Antibody Fv design against a RimJ/RimL family acetyltransferase

The target is a protein N-acetyltransferase of the RimJ/RimL family from Eubacteriales, possibly a single domain of it. The site consists mostly of strands and loops, where exposed backbone lies among acidic, basic and hydrophobic side chains.

Target sequence: MLRLRPFKPCDAQCVAQWCKDKDVYNKWGGMLIGEFPLSADDINKVYFEKNGHCEEPDNFYPMVAFDESGVVGHFIMRYIHGDNRVLRFGWVIVDNTKRGKRIGQNMLSLGLKYAFEILGVAEVTIGVFENNIPARKCYTSIGFHESPNIPAHMSEVDGEQWNTLELIITKEEFEKE

Starting Fv: VH: QVQLVQSGAEVKKPGSSVKVSCKASGGTFILREVSWVRQAPGQGLEWMGWINMNTGITNYAQKFQGRVIITADESSNTAYMELNSLKSEDTAVYYCAKIFWIQKFKPGGEDFEVKVIWGQGTMVTVSS VL: DIVLTQTPLSLPVSLGDQASISCRSSQSPLNYYGYIPLHWYLQKPGQSPKLLIYKVSDRASGVPDRFSGSGSGTDFTLKISRVEAEDLGVYFCSQLGRLQMITFGAGTKLELK

Modelled complex:
């Protein structure tokens, strides 16, 4: 049975392991944390010493998903600056040795339930690279769709320009499921 | 350097239609969404509508609802604006515009630089 | 819907003057993502508009520091500390609303006395 809990420093080793593939590292945004290949120390420094690069203090909530086999997924939450009614998911990654078990969908569904039912937010957003087809399929399968309010943006990744799509799901949309 | 290149000037009779194209060129940029804005001679800027080329979702200004059709061809990186039932008041320069959001320093996009690229404009003259 | 009211509609100046242009919105344009998508454009005769200021106060790339934007709530201002000949033209404020709707002010023509 899949559960969520706060990320602990010992969990960084799992994330570093999942990011050993350069393509996974790039699509996860690992260049914003450290050089490839990432270490657990690189991740923990950003998360716990640099507040996950969040400008606002106490606005970085890293989470893990775990089951009987151990830690199987990770994502973060933060509120959008100036609006505590909008929560953003980010840095989503799962154990790639567990493909076909819908860990990403199930993890983020638990995250949405927590966001809407416990935190009481009105909207949840998530960014995804346009070329990250598996992640896009995962997010759309649980109700995310392109935001009407936040357009796509550009980033440079390994000398290429990649578009990041901005996806959203509202509380009303979630409750209709 | 990304540019938006529009189709050439057109002279139309009242009651006809016009279709203006807007093609993104320069580099590997893919035009994902675009707005259309017009400007009658000596007048201000007037937003007409917008399209998301990935989803096909459009939004039109109420003034143009029922007369404007904005479409796109993702394979050619081109957007189109068609205005039907033309009147002399539709004489204007028609622009396409794209707002770019460029992430500066952090994942998740709170700290963006904004750039805007306008097409060169397409003069549409409606006269009998 | 938000309405933007620009004043003045015409601003005659001498070169070297300070100029100030006002944009008032009918309600706060602050969005759920924590910023105010209020932008300023300059349009010179025969040209497309060009972005000067975005998000109230941020200068676009290549825009001289004699241009500054400010404001909060519903009142926003563009200032030019020393007008140069290349600054003449029409200034528009704009805001980006829901469903990517763009609202424009009526424009302010900055012209020589």
């Amino acid at each position: 049975m899949l559960r969520l809990r706060p990320f602990k420093p010992c969990d960084a080793q799992c994330v570093a392991q999942w990011c050993k593939d350069k393509d996974v590292y790039n699509k996860w945004g690992g260049m914003l944390i450290g050089e490839f290949p990432l270490s657990a120390d690189d991740i923990n420094k950003v998360y716990f010493e640099k507040n996950g690069h969040c400008e606002e203090p106490d606005n970085f909530y890293p989470m893990v998903a775990f089951d009987e086999s151990g830690v199987v997924g990770h994502f973060i939450m933060r509120y959008i600056h100036g609006d505590n009614r909008v929560l953003r998911f980010g840095w989503v990654i799962v154990d790639n040795t567990k493909r076909g078990k819908r860990i990403g969908q199930n993890m983020l569904s638990l995250g949405l339930k927590y966001a809407f039912e416990i935190l009481g937010v009105a909207e949840v957003t998530i960014g995804v690279f346009e070329n990250n087809i598996p992640a896009r399929k995962c997010y759309t399968s649980i109700g995310f769709h392109e935001s009407p309010n936040i357009p796509a943006h550009m980033s440079e990744v390994d000398g290429e320009q990649w578009n990041t799509l901005e996806l959203i799901i509202t509380k009303e949309e979630f409750e209709k499921e | 350097q990304v540019q938006l290149v529009q189709s050439g000037a057109e002279v139309k009779k009242p009651g006809s239609s016009v279709k203006v194209s807007c093609k993104a060129s320069g580099g590997t940029f893919i035009l994902r969404e675009v707005s259309w804005v017009r400007q009658a001679p000596g007048q201000g800027l007037e937003w007409m509508g917008w399209i998301n080329m990935n989803t096909g979702i459009t939004n039109y200004a109420q003034k143009f609802q029922g007369r404007v059709i904005i479409t796109a061809d993702e394979s050619s990186n081109t957007a189109y604006m068609e205005l039907n039932s033309l009147k002399s008041e539709d004489t204007a320069v028609y622009y396409c515009a794209k707002i770019f959001w460029i992430q500066k320093f952090k994942p998740g996009g709170e700290d963006f630089e904004v750039k805007v690229i306008w097409g060169q404009g397409t003069m549409v003259t409606v006269s009998s | 819907d938000i309405v933007l009211t620009q004043t003045p509609l015409s601003l005659p100046v001498s070169l070297g003057d300070q100029a100030s242009i006002s944009c008032r919105s009918s309600q706060s344009p602050l969005n759920y993502y924590g910023y105010i998508p209020l932008h300023w454009y300059l349009q010179k005769p025969g040209q497309s508009p060009k972005l000067l200021i975005y998000k109230v106060s941020d200068r676009a790339s290549g825009v001289p520091d004699r241009f500054s934007g400010s404001g909060s709530g519903t009142d926003f201002t563009l200032k030019i500390s020393r007008v140069e000949a290349e600054d003449l033209g029409v200034y528009f404020c704009s805001q980006l609303g829901r469903l990517q709707m763009i609202t424009f002010g009526a424009g302010t023509k900055l012209e020589l006395k």

All structures and binding outcomes here are predicted, and none has been measured. Binder residues carry H: or L: for the heavy or light chain, target residues have no prefix, and numbering is sequential along each chain.

The starting Fv is the first working design. Its CDR-H3 pairs backbone to backbone with M154, CDR-H1 and CDR-H2 meet E130 and E146, and the light chain covers the area around I80 and P148 to I150.

Candidate 1 combines H:N54S and H:W101M. H:N54 hydrogen bonds to E146, while H:W101 lies against P151 and H153 and pairs with the M154 backbone. Once both are in the sequence, predicted affinity is about the same, so the working design stands. The serine loses its hydrogen bond, but methionine keeps the tryptophan's contacts, suggesting that this spot can take a non-aromatic hydrophobe.

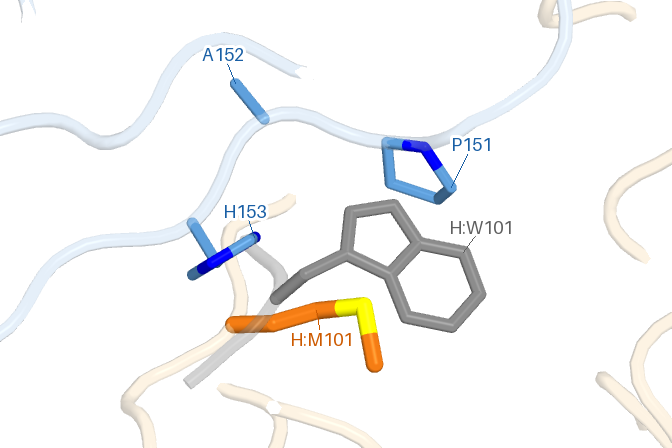
H:W101M beside P151, A152 and H153, with the old side chain gray, the new one orange and target residues blue. Dashes in these pictures mark polar contacts in a single prediction; the discussion ignores those that don't recur across predictions.

Candidate 2 makes H:Q103M and H:P107Y in CDR-H3. H:Q103 pairs with the M154 backbone and hydrogen bonds to S155, and H:P107 only grazes H53. It would seem that the pair leaves predicted affinity higher, and this becomes the working design. Methionine keeps only the backbone pairing, and the tyrosine rests on H53. L:Y32 also leaves V86 and hydrogen bonds to R88 and T125, so the gain may arise partly away from the replacements.

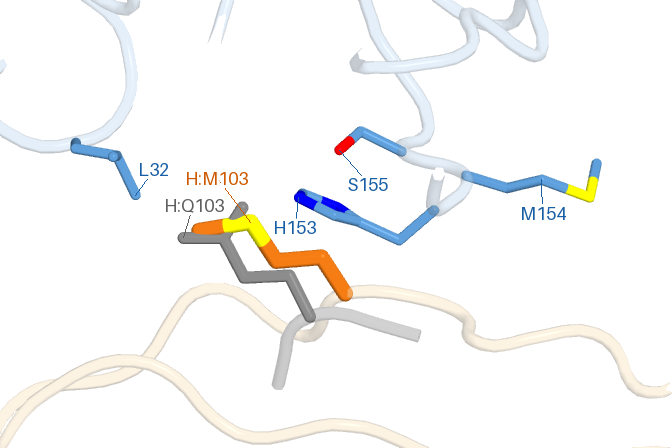
H:Q103M with target residues L32, H153, M154 and S155.

Candidate 3 tries H:E110S and L:Y32I. H:E110 forms a salt bridge with R78. L:Y32, in CDR-L1, sits against I80, T125 and I150 and hydrogen bonds to R88 and T125. With this variant, the binder is predicted to bind about as before, and neither replacement is kept. The serine finds no lasting partner and the isoleucine moves to D83. New packing of H:M103 on H153 and L:Y33 on I80 may compensate.

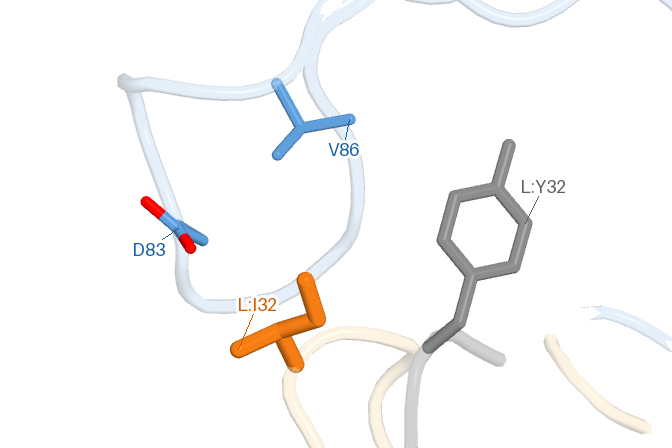
L:Y32I near D83 and V86, with the old binder overlaid on the new pose.

Candidate 4 pairs L:Y32I with H:F105I. The tyrosine has the contacts just described, and H:F105 only brushes target L32. The variant shows essentially unchanged binding in the prediction and is set aside. H:I105 settles against L32, L:I32 against V86, and H:T55 against E146, perhaps offsetting the lost tyrosine hydrogen bonds.

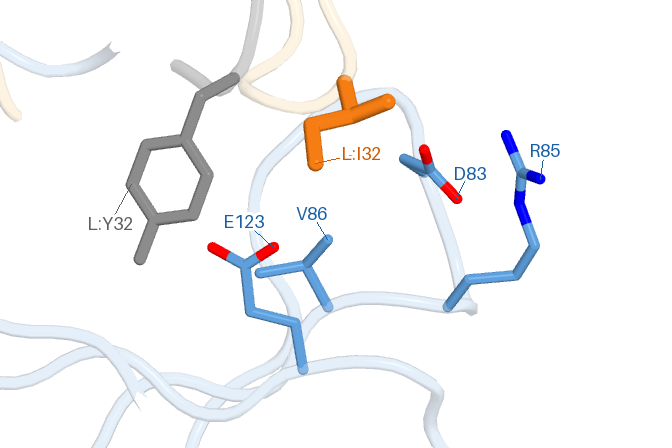
L:Y32I near D83, R85, V86 and E123, with the old binder overlaid on the new pose.

Candidate 5 introduces H:R32L and H:M103S. H:R32, in CDR-H1, forms salt bridges with E130 and E146, and H:M103 offers only its backbone to M154. Once these are in place, affinity is expected to be higher, making this the working design. Leucine trades the salt bridges for packing on E130 and N163. Serine keeps the backbone pairing and nestles against S155. A small residue may suit that strand edge, though neither replacement is tested alone.

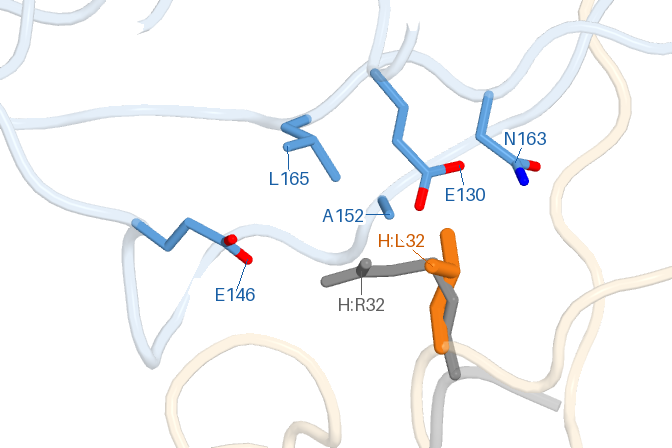
H:R32L among E130, E146, A152, N163 and L165.

Candidate 6 makes the reversion H:L32R along with L:I36P. The leucine lies against E130 and N163, while L:I36 has no lasting target contact. It would seem that these leave modelled affinity higher, and both join the working design. Arginine restores the salt bridges, a natural match for neighboring carboxylates. Proline stays off the target, so any contribution is probably indirect, perhaps by stiffening CDR-L1.

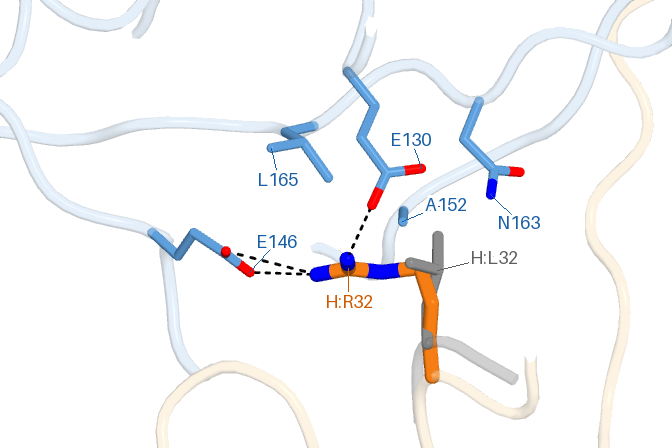
H:L32R among E130, E146, A152, N163 and L165.

Candidate 7 repeats H:F105I and L:Y32I on this background. H:F105 now lies against M31, L32 and S155, and L:Y32 keeps its place by I80, R88, T125 and I150. With this variant, the binder is predicted to bind more loosely, and it is dropped. H:I105 misses M31, and L:I32 reaches only V86. The same pair was neutral earlier, so it may cost more now that the phenylalanine is better seated.

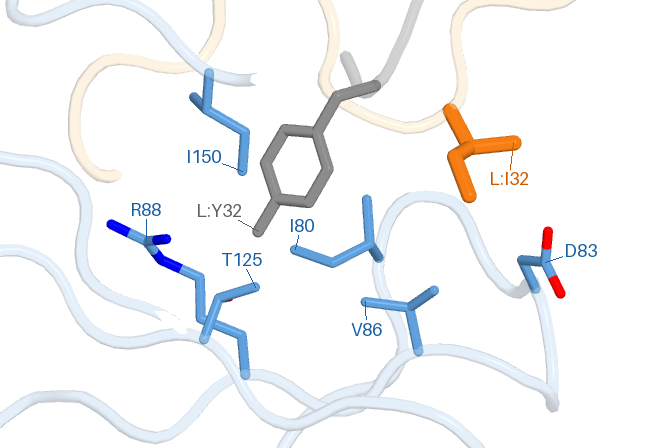
L:Y32I with I80, D83, V86, R88, T125 and I150.

Candidate 8 combines L:Y32I with L:Q100R. The tyrosine sits as before, and L:Q100, in CDR-L3, hydrogen bonds to the backbone of P148 and N149. The variant shows much poorer predicted binding and is not kept. Isoleucine hardly reaches I80, and arginine rests on P151 without those hydrogen bonds. Weakening both light chain anchors together probably explains the size of the drop.

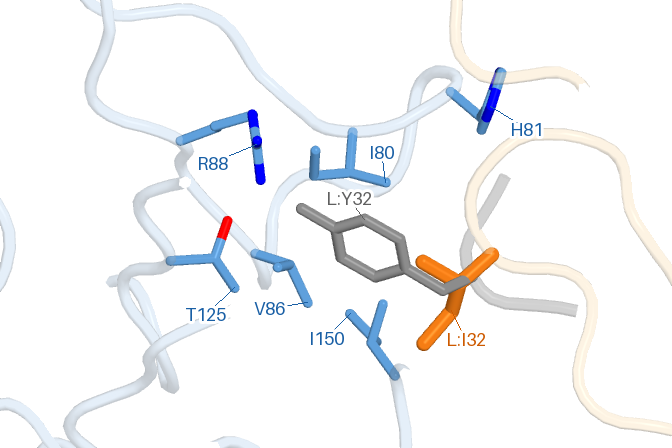
L:Y32I with I80, H81, V86, R88, T125 and I150.

Candidate 9 makes H:S103M and L:Q100R. The serine contacts M154 and S155, and the glutamine holds the P148 and N149 backbone. Once both are in the sequence, computed affinity is far lower, so the working design stays. Methionine keeps the backbone pairing but lies against H153 instead of S155, and arginine again rests on P151. L:Y32 loses I80 and R88, suggesting that the disturbance spreads.

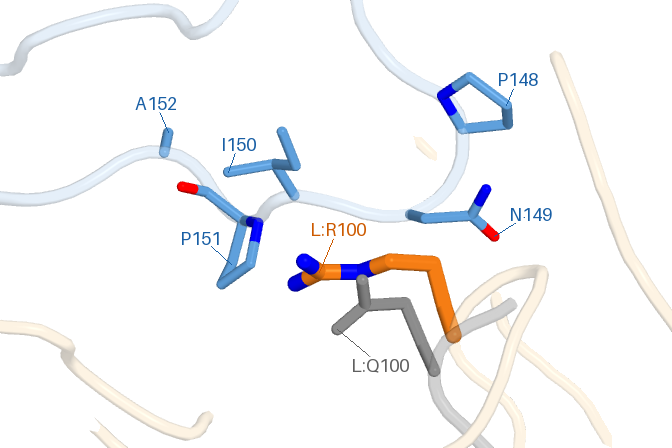
L:Q100R beside the target stretch from P148 to A152.

Candidate 10 joins H:Y107K to L:Q100R. H:Y107 no longer has a steady target contact, while the glutamine has its usual backbone bonds. It would seem that the pair leaves predicted affinity lower, and it is discarded. Lysine stays clear of the target and arginine lies on P151. The pose shifts, breaking the H:E110 salt bridge to R78 and the L:Y32 bond to R88, which may account for the decline.

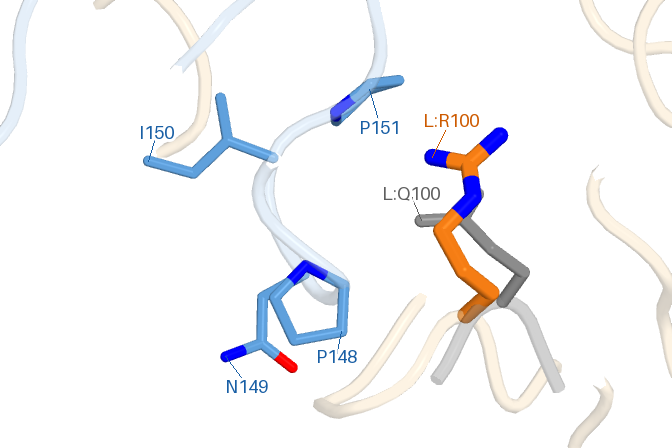
L:Q100R beside P148, N149, I150 and P151.

Candidate 11 tries L:N31L with L:Q100R. L:N31 has no lasting target contact, and L:Q100 bonds to the P148 and N149 backbone. With this variant, the binder is expected to bind much as before, and the working design is retained. Leucine reaches G82, and this time arginine hydrogen bonds to the N149 backbone, as does L:Y32. Keeping a hold on that loop may be why arginine is tolerated here.

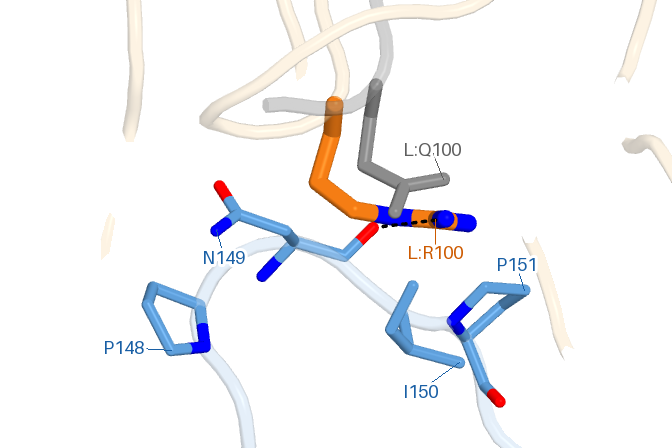
L:Q100R with target residues P148 through P151.

Candidate 12 makes H:E110Q and L:P36I. H:E110 now forms salt bridges with R78 and R88, although it lies near the like-charged E166. L:P36 is off the target. The variant shows poorer modelled binding and is rejected. Neutral glutamine loses the salt bridges and merely skims H153, while isoleucine makes no steady contact. The missing charge could matter, but so could the missing proline.

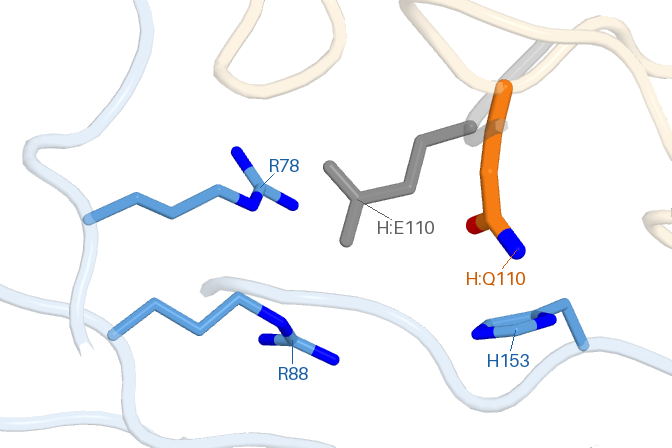
H:E110Q with R78, R88 and H153.

Candidate 13 introduces H:I102M and L:Y32N. H:I102 grazes M154, and L:Y32 spans I80, R88, T125 and I150. Once these are in place, predicted affinity is much lower, and neither is kept. Methionine packs more fully on M154, but asparagine retains only I150. Although polar, it is probably too short to replace the ring and its hydroxyl.

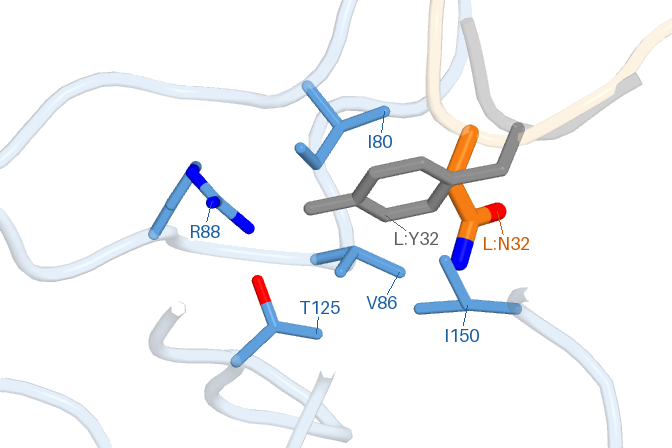
L:Y32N with I80, V86, R88, T125 and I150.

Candidate 14 makes H:F100L and H:G108R in CDR-H3. H:F100 lies against M154, and H:G108 only brushes H53. It would seem that these leave computed affinity lower, so the working design stands. Leucine loses M154, arginine reaches target L32, and L:Y32 loses I80 and its bonds to R88 and T125. Either the smaller hydrophobe or the loss of a flexible glycine could unsettle the fit.

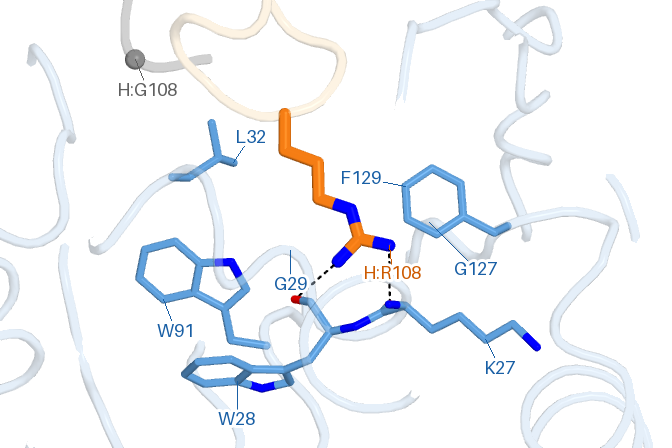
H:G108R near W28, L32, W91 and F129, with the old binder overlaid on the new pose.

Candidate 15 pairs H:S103L with L:Q100Y. The serine contacts M154 and S155, and the glutamine bonds to the P148 and N149 backbone. With this variant, the binder is predicted to bind far more loosely, and it is dropped. Leucine keeps the serine's contacts. The new tyrosine bonds to the S147 and I150 backbone and covers P148, I150 and P151, but L:Y32 loses R88 and T125. The added bulk may gain local contacts at the expense of the wider fit.

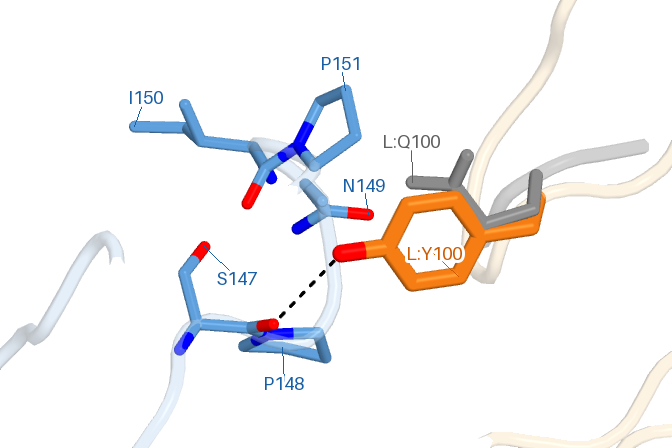
L:Q100Y along the target stretch from S147 to P151.

Candidate 16 tries H:F100D and L:Q100S. The phenylalanine rests on M154, and the glutamine holds the P148 and N149 backbone. The variant shows much poorer predicted binding and is set aside. Aspartate still touches M154, likely a poor setting for a charge, and serine bonds to P148 but not N149. L:Y32 again loses I80 and its hydrogen bonds.

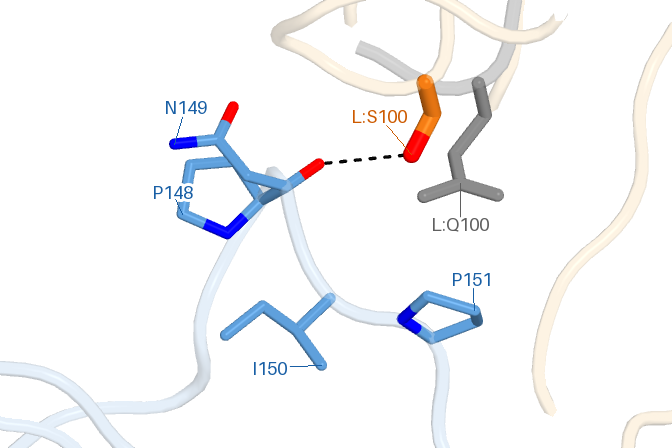
L:Q100S beside P148, N149, I150 and P151.

Candidate 17 makes the reversions H:S103Q and L:P36I. The serine contacts M154 and S155, and the proline is off the target. Once both are in the sequence, affinity is expected to be far lower, and the working design stays. Glutamine keeps the backbone pairing but lies against H153 instead of S155, and isoleucine finds no steady partner. These modest contact changes do not explain so large a drop, though it suggests that the serine, the proline or both matter.

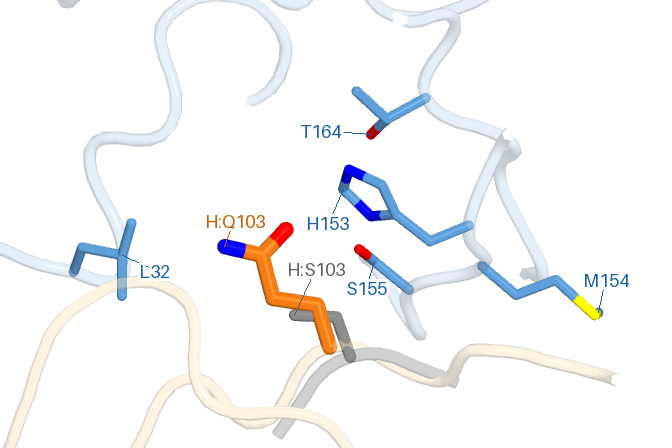
H:S103Q with target residues L32, H153, M154, S155 and T164.

The best design overall is candidate 6, carrying H:Q103S, H:P107Y and L:I36P relative to the start. It is predicted to bind far better than the starting Fv, with a confidently modelled interface.

Final Fv: VH: QVQLVQSGAEVKKPGSSVKVSCKASGGTFILREVSWVRQAPGQGLEWMGWINMNTGITNYAQKFQGRVIITADESSNTAYMELNSLKSEDTAVYYCAKIFWISKFKYGGEDFEVKVIWGQGTMVTVSS VL: DIVLTQTPLSLPVSLGDQASISCRSSQSPLNYYGYPPLHWYLQKPGQSPKLLIYKVSDRASGVPDRFSGSGSGTDFTLKISRVEAEDLGVYFCSQLGRLQMITFGAGTKLELK

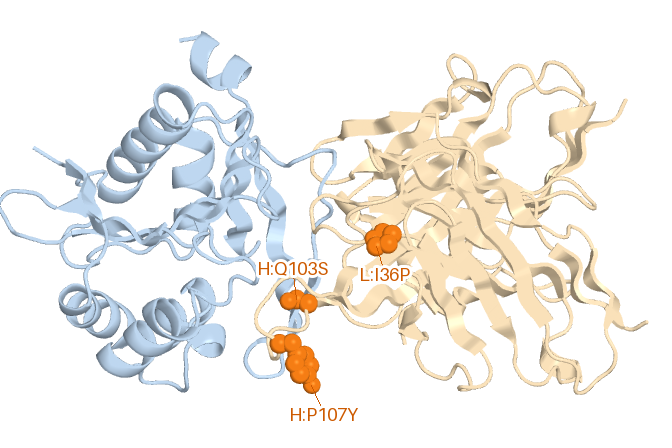
The whole final complex, with the target pale blue, the binder pale orange and side chains that differ from the start as orange spheres.

For this target, the predictions favor a CDR-H3 that pairs with the M154 backbone through H:W101 and a small H:S103. Around that pairing they favor hydrophobic side chains: H:F100 on M154, tryptophan or possibly methionine at H:101 over P151 and H153, H:F112 on H153, and H:F105 against M31 and L32. The preferred charges are complementary, with H:R32 facing E130 and E146 and H:E110 facing R78 and R88, although neither proves indispensable. H:N52 and H:N54 add hydrogen bonds to E146.

On the light chain, the predictions favor L:Y32, which supplies both a ring for I80 and I150 and hydrogen bonds to R88 and T125, and L:Q100, whose amide suits the exposed P148 and N149 backbone. L:P36 and H:Y107 are worth retaining despite lacking steady contacts. The things to avoid are shrinking L:Y32 or H:F100, enlarging H:S103, and replacing L:Q100 in ways that loosen its backbone hold or dislodge L:Y32. Since every candidate changes two positions, these preferences remain inferences from paired replacements.